# Side Chains Around a Proline: A Nanobody Meets a DUF1257 Protein

Consider a proline in a surface loop. Its ring stiffens the backbone and offers a small nonpolar face, and it has no amide hydrogen to donate. One sits in the binding site of our target, a DUF1257 domain-containing protein from Acidobacteriota.

Target sequence: MSKYAHTVTELREGKHLVEALREMGYHPEVHPQGAKLNSYYSEQETKVAHVIIRRRELPGAYGDIGFVRQPDGRFGMVGDELDEHAGYGAKWLGRAQQIYKEKQTLAVARTKGYILKKREVIQALQGQQVRLQFAVRR

Starting nanobody: QLQLVESGGGLVQAGGSLRLSCTASGSTDYMGWFRQGPGKEREFVASIKVSDGKTYYADSVKGRFTISRDNAKNTLYLQMNSLKSEDTAVYYCAAVTRKSGWSWFGHWGKGTRVTVSS

Co-folded model of the target and the binder:
Amino acid sequence: MSKYAHTVTELREGKHLVEALREMGYHPEVHPQGAKLNSYYSEQETKVAHVIIRRRELPGAYGDIGFVRQPDGRFGMVGDELDEHAGYGAKWLGRAQQIYKEKQTLAVARTKGYILKKREVIQALQGQQVRLQFAVRR
Amino acid sequence: QLQLVESGGGLVQAGGSLRLSCTASGSTDYMGWFRQGPGKEREFVASIKVSDGKTYYADSVKGRFTISRDNAKNTLYLQMNSLKSEDTAVYYCAAVTRKSGWSWFGHWGKGTRVTVSS
């Protein structure tokens, strides 16, 4: 019956979420009070989200991708259940979360006066990781 | 409709404290605080589940801010200690209702301004 899929994420800070999506090439809409998601099949259930990538930016997608602020402060990802097959599934979300974490780490480093010296992708036992190397300023 | 009225904002020195209040006109499942600094996106600060008092905090405020609620007065509080300049923002009270298959903050106050001076 449901036409939307829901995924709990590790994303908490809206600033870094938006930065990550922009780096991926999207222009997300930000709606602090929520805006309706649109889907090819959305007539059966209305969903609202706080950060939205509209379908026109999602080649092959049946619907918008939304991020909904949960009561515990995490974002949940909402999208059409069929869009996993169009490339908007776990790997897509994983890339968004990786970039998000990099943005979060860089923001903390700037607060402490550190300068990014090197960014590298490394192969670890648990899969690929990103290593950020900093230098202290002053 | 559900009304959320914030109060308690003002000017405070860095390292100081301030307590925000928010009175709700009706029932809620969760209440929380968000904030929006100059030129920034609105961000989550803290929330509390009305039924059992369980609390959640953004990492940036853990250990400095405390959310609480007075059930009899239907009033939400945010005690802000050890304030920093980056805490300068408009603070919004928000509430969750049962409007979708996912809980989400759908009711908002008008906000109260907090300015932390160095």

Numbering runs sequentially along each chain and follows no antibody scheme. Every structure and outcome here is a computed prediction, with no laboratory measurement behind it.

The proline is target P71. At the start, binder Y30, S103 and F105 rest against it, while binder W102 and W104 reach toward the target's strands. Each variant is made from the best design so far and compared with it.

## 1. Y30→Q + W102→M

Problem: If Y30→Q + W102→M goes into the binder, is the predicted complex more or less stable?

Solution: Less stable. Y30, in the binder's CDR1 loop, lies against target P71. W102, in CDR3, hydrogen-bonds to target H6 and touches H6, T7, V8, Q70 and G76. With flexible chains replacing both rings, the binder has no reliable placement, and we cannot apportion blame between the swaps.

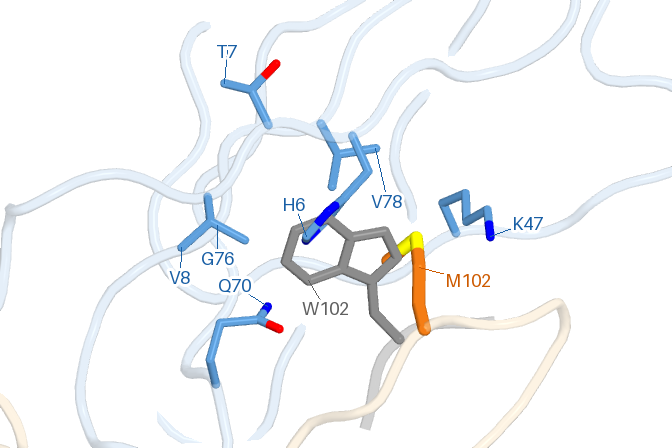
W102→M, with the old side chain in gray, the new in orange, and target residues including H6, V8 and Q70 in blue. Throughout, dashed lines are the polar contacts of just the one model drawn; some don't hold up in repeat predictions, and the text doesn't count them.

## 2. Y30→E

Problem: Does Y30→E hurt predicted binding?

Solution: Yes, it hurts. Tyrosine meets target P71, whereas the glutamate variant cannot be positioned with confidence. Aromatic faces pair well with proline rings, and a charged carboxylate is probably a poor substitute.

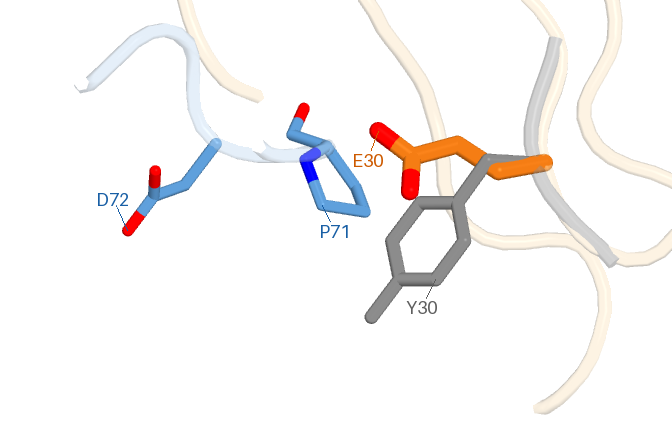
Y30→E, laid onto the earlier design's pose beside target P71 and D72.

## 3. Y56→R

Problem: Is the Y56→R variant predicted to bind more strongly than the best design so far?

Solution: No, more weakly. Binder Y56, flanking CDR2, leans on target D72. You might expect arginine to form a salt bridge with that aspartate, but no dependable arrangement emerges. The flat ring may matter more here than an opposite charge.

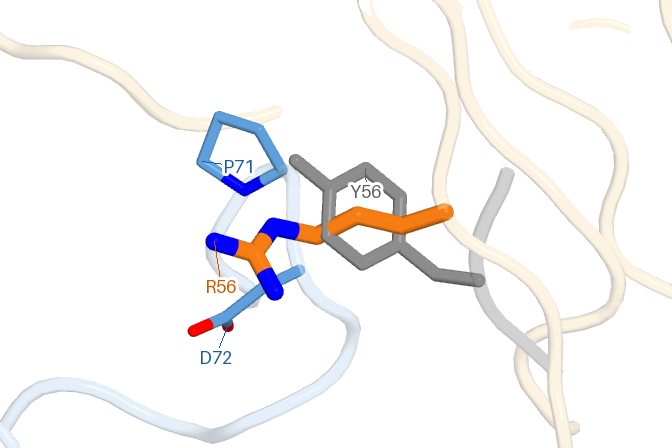
Y56→R near target P71 and D72.

## 4. S47→L

Problem: Does S47→L disrupt the modelled association with the target?

Solution: Yes, it does. Binder S47, at the base of CDR2, hydrogen-bonds to the backbone of target P71. Leucine's side chain cannot make that bond and needs more room, and either fact could explain why the binder's position becomes uncertain.

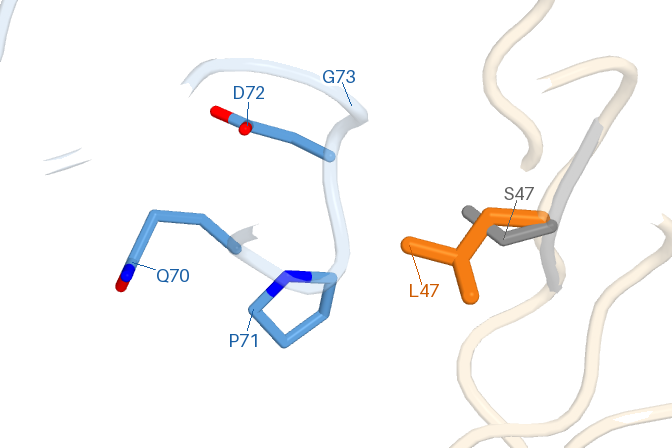
S47→L, superimposed on the earlier design's pose with target Q70, P71, D72 and G73.

## 5. Y56→D + V96→F

Problem: With Y56→D + V96→F, should we expect a more or less stable complex?

Solution: The prediction is less stable. Beforehand, binder Y56 contacts target D72, and V96 in CDR3 only grazes target P71. Afterward, no clear binding geometry remains. Aspartate may repel D72 and phenylalanine may crowd the proline, but this variant cannot separate those effects.

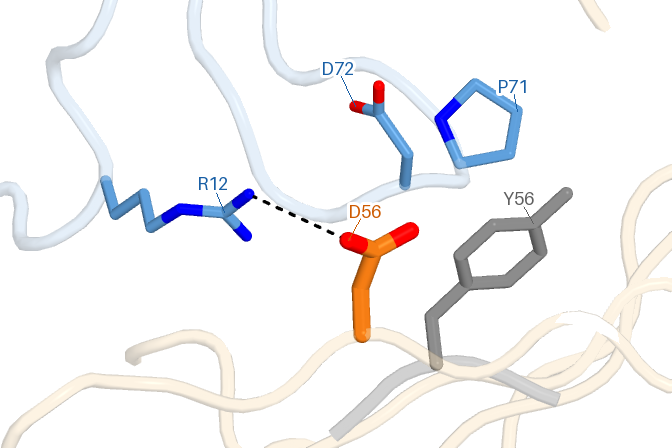
Y56→D with target R12, P71 and D72.

## 6. Y56→N + W102→V

Problem: Is Y56→N + W102→V expected to hurt binding?

Solution: Yes, predicted binding suffers. The binder gives up its ring against target D72 and its hydrogen-bonding indole against target H6. Both replacements are smaller and plausibly cover too little surface, though the structure is too uncertain to show it. The starting design remains the best so far.

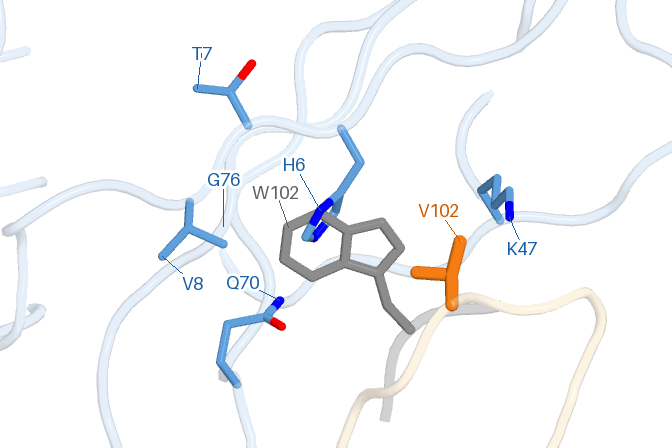
W102→V among target H6, T7, V8, Q70 and G76.

## 7. W104→F

Problem: Does W104→F make a stronger predicted binder than the best design so far?

Solution: Yes, stronger, and we carry it forward. In CDR3, phenylalanine meets the same target residues as tryptophan: V48, H50 and V68. Elsewhere, binder W102 loses contact with target Q70. The smaller ring may settle more easily on this largely nonpolar patch in the present loop, but the contacts alone do not explain the gain.

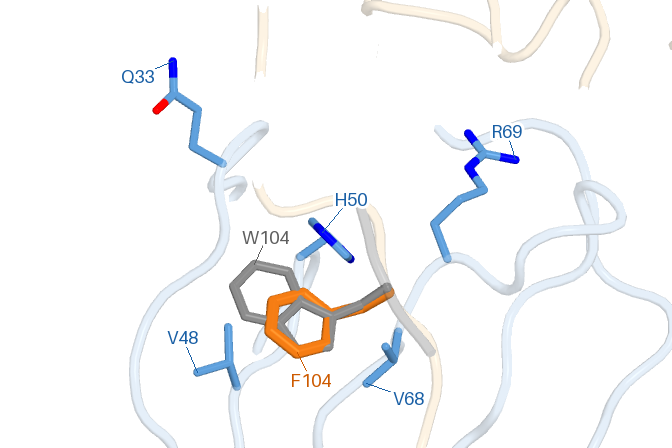
W104→F beside target V48, H50 and V68.

## 8. Y56→F

Problem: Does Y56→F disrupt the predicted association?

Solution: No, it is essentially unaffected. Phenylalanine still lies against target D72, and binder E41 picks up a contact with target V30. The tyrosine hydroxyl therefore seems dispensable. With no clear gain, Y56 stays.

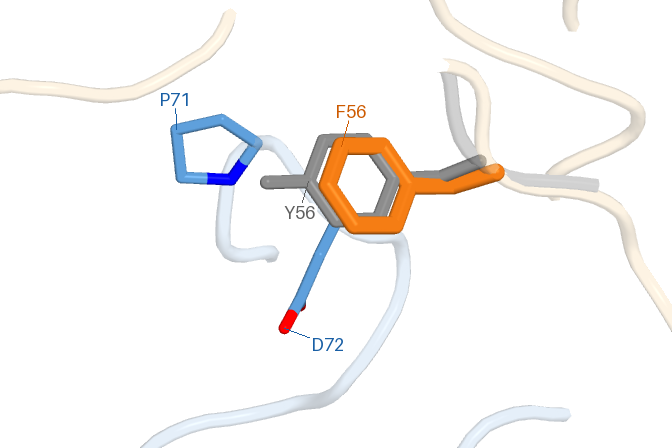
Y56→F next to target P71 and D72.

## 9. Y56→N

Problem: If Y56→N goes in alone, does the modelled complex gain or lose stability?

Solution: It loses a great deal. The ring that meets target D72 is gone, and the binder finds no convincing placement. Compare phenylalanine, which holds level, with arginine and asparagine, which fall behind: position 56 appears to need an aromatic face.

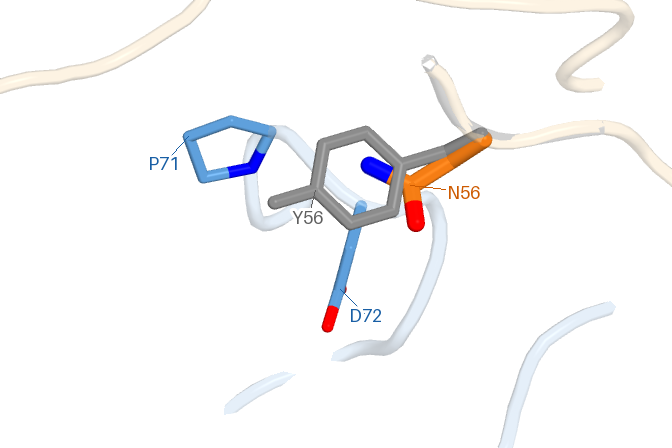
Y56→N, overlaid on the earlier design's pose by target P71 and D72.

## 10. F104→E

Problem: Does F104→E hurt computed binding?

Solution: Yes, it does. Phenylalanine covers target V48, H50 and V68, while the glutamate variant yields no trustworthy contacts. Stripping water from a carboxylate to set it against valines is costly, which probably accounts for the loss.

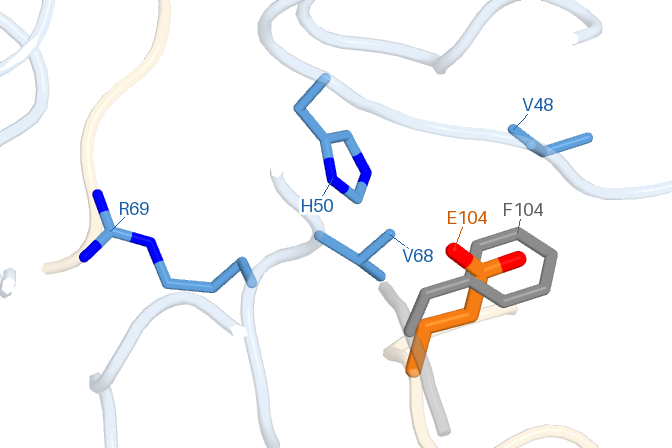
F104→E with target V48, H50, V68 and R69.

## 11. S100→R + F104→V

Problem: Is the S100→R + F104→V variant expected to bind more tightly than the best design so far?

Solution: No, about equally, so neither swap is kept. Binder S100 in CDR3 just brushes target K47, and arginine finds no lasting partner. Valine at 104 only skims target H50, V68 and R69, and binder F44 loses contact with target D72. These thinner contacts do not explain the tie, though it suggests that position 104 can tolerate a smaller nonpolar group.

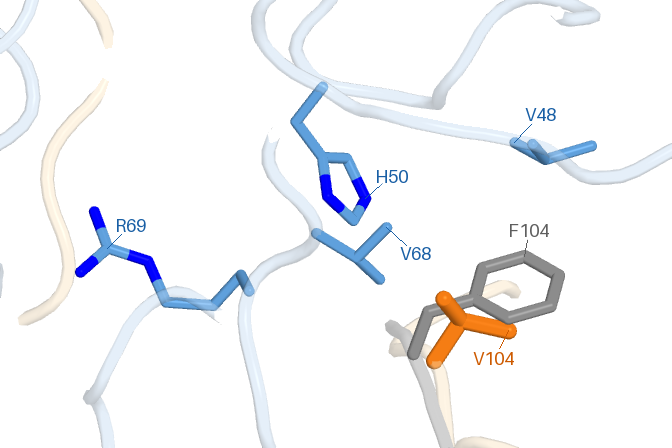
F104→V near target V48, H50, V68 and R69.

## 12. S103→T + F104→W

Problem: Does S103→T + F104→W disrupt the computed association?

Solution: No, it greatly promotes it, and both swaps go forward. Serine at 103 rests on target P71, whereas threonine lightly touches target V68. The restored tryptophan meets target V48 and H50, without phenylalanine's contact to V68. Over in the binder's framework, E43 now reaches target E13 and G14 and hydrogen-bonds to the G14 backbone.

Notice that this variant differs from the start only by T103. Threonine's branched side chain restricts the backbone, so it may reshape CDR3 and shift how the whole nanobody sits.

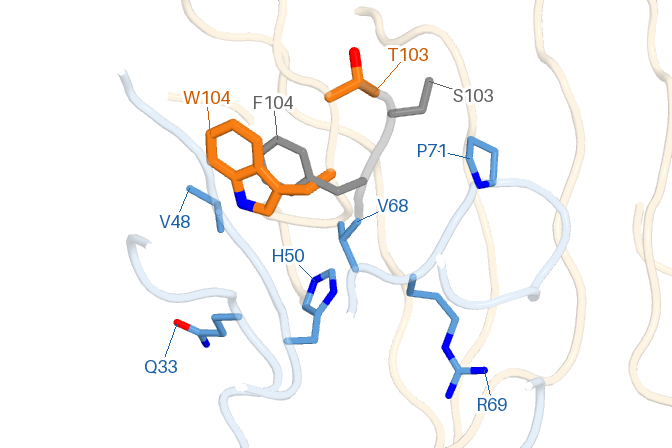
S103→T + F104→W with target V48, H50, V68 and P71.

## 13. W104→F + G106→S

Problem: If we now introduce W104→F + G106→S, is the predicted complex more or less stable?

Solution: Less stable. Phenylalanine keeps target V48 but trades H50 for V68, and serine loses glycine's faint contact with target Q33. Binder T103 and F105 gain contacts with target P71 and Q70, respectively. However, binder F44 leaves target R69, and W102 loses the hydrogen bond it now makes to the target V48 backbone.

Why does this differ from variant 7? The preferred ring may depend on T103, or CDR3 may need glycine's flexibility. The paired swaps leave that open.

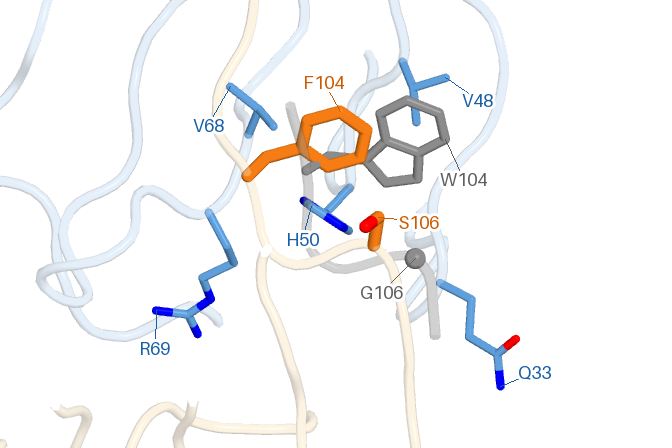
W104→F + G106→S beside target Q33, V48, H50 and V68.

## 14. W102→D

Problem: Does W102→D hurt modelled binding?

Solution: Yes, severely. In the best design so far, W102 nestles among target H6, K47, V48 and V78 and hydrogen-bonds to the V48 backbone. Aspartate holds no consistent contact, presumably because it lacks both the broad surface and the donor group.

The effects spread. Binder E43 loses target E13, and binder F105 loses target R69 and its backbone hydrogen bond to H50. Binder V96 and T103 move against target P71, and T103 hydrogen-bonds to target Q70, without making up the difference.

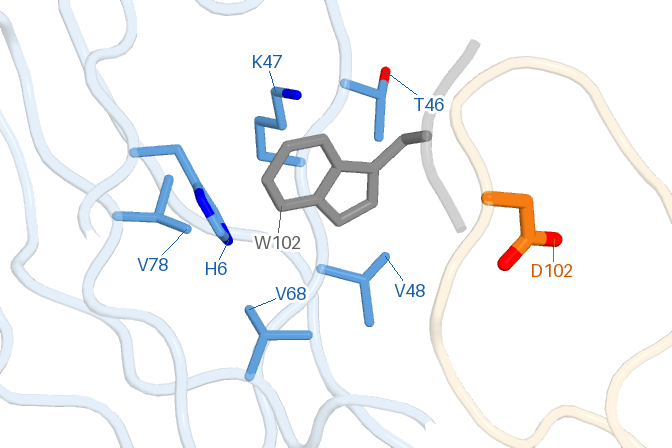
W102→D among target H6, K47, V48 and V78.

## 15. S47→R

Problem: Is the S47→R variant a stronger predicted binder than the best design so far?

Solution: No, far weaker. Serine hydrogen-bonds to the target P71 backbone, and although arginine can also donate hydrogen bonds, this variant has no well-defined fit. Taken with leucine, that suggests there is little room at position 47.

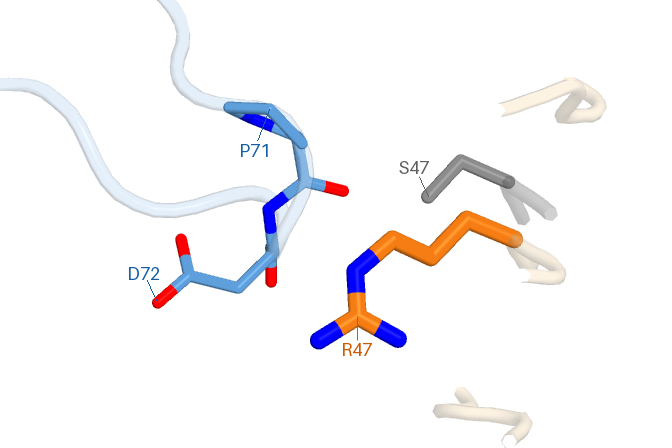
S47→R beside target P71 and D72.

## 16. W104→L + F105→T

Problem: Is W104→L + F105→T predicted to disrupt association?

Solution: Yes, badly, and neither swap is kept. Binder W104 covers target V48 and H50, while F105 lies against target R69 and P71 and hydrogen-bonds through its backbone to H50. Without those rings, the binding mode is unresolved. Threonine could still make the backbone bond, so lost surface or altered loop shape seems the likelier cause, though neither swap can be singled out.

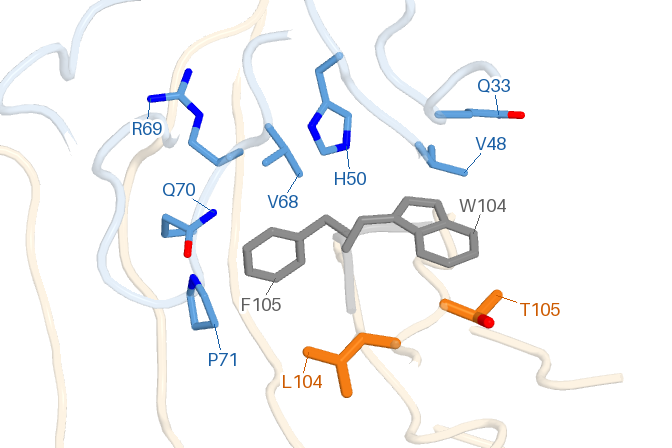
W104→L + F105→T, laid onto the earlier design's pose with target V48, H50, R69 and P71.

## What does this target want from a binder?

The best design overall is variant 12, predicted to bind far better than the start. Because position 104 returns to tryptophan, the net change behind that gain is S103→T. Its modelled interface is only moderately confident.

Final sequence: QLQLVESGGGLVQAGGSLRLSCTASGSTDYMGWFRQGPGKEREFVASIKVSDGKTYYADSVKGRFTISRDNAKNTLYLQMNSLKSEDTAVYYCAAVTRKSGWTWFGHWGKGTRVTVSS

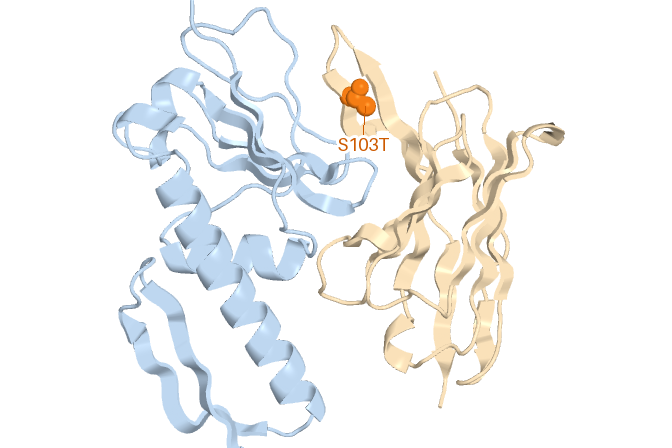
The whole final complex, with the target in pale blue, the binder in pale orange and the changed side chain, binder T103, as orange spheres.

Around the target's P71 loop, the predictions favor aromatic faces: binder Y30 and F105 against the proline, and tyrosine or phenylalanine at 56 against target D72. They also favor a small hydrogen-bonding serine at binder position 47.

In CDR3, they favor W102, which spans target H6, K47, V48 and V78, followed by threonine at 103. Position 104 suits a nonpolar side chain near target V48 and H50, with tryptophan in the best combination tried. The framework contributes too, although no swap tests it: binder F34 and F44 meet target R69, while binder E43 forms a salt bridge with that arginine and hydrogen-bonds to the backbone of the target's helical G14 and K15.

The predictions argue against bulky side chains at binder position 47, acidic ones at 30, 102 or 104, polar or charged replacements for the ring at 56, and removing the rings at 104 and 105 together.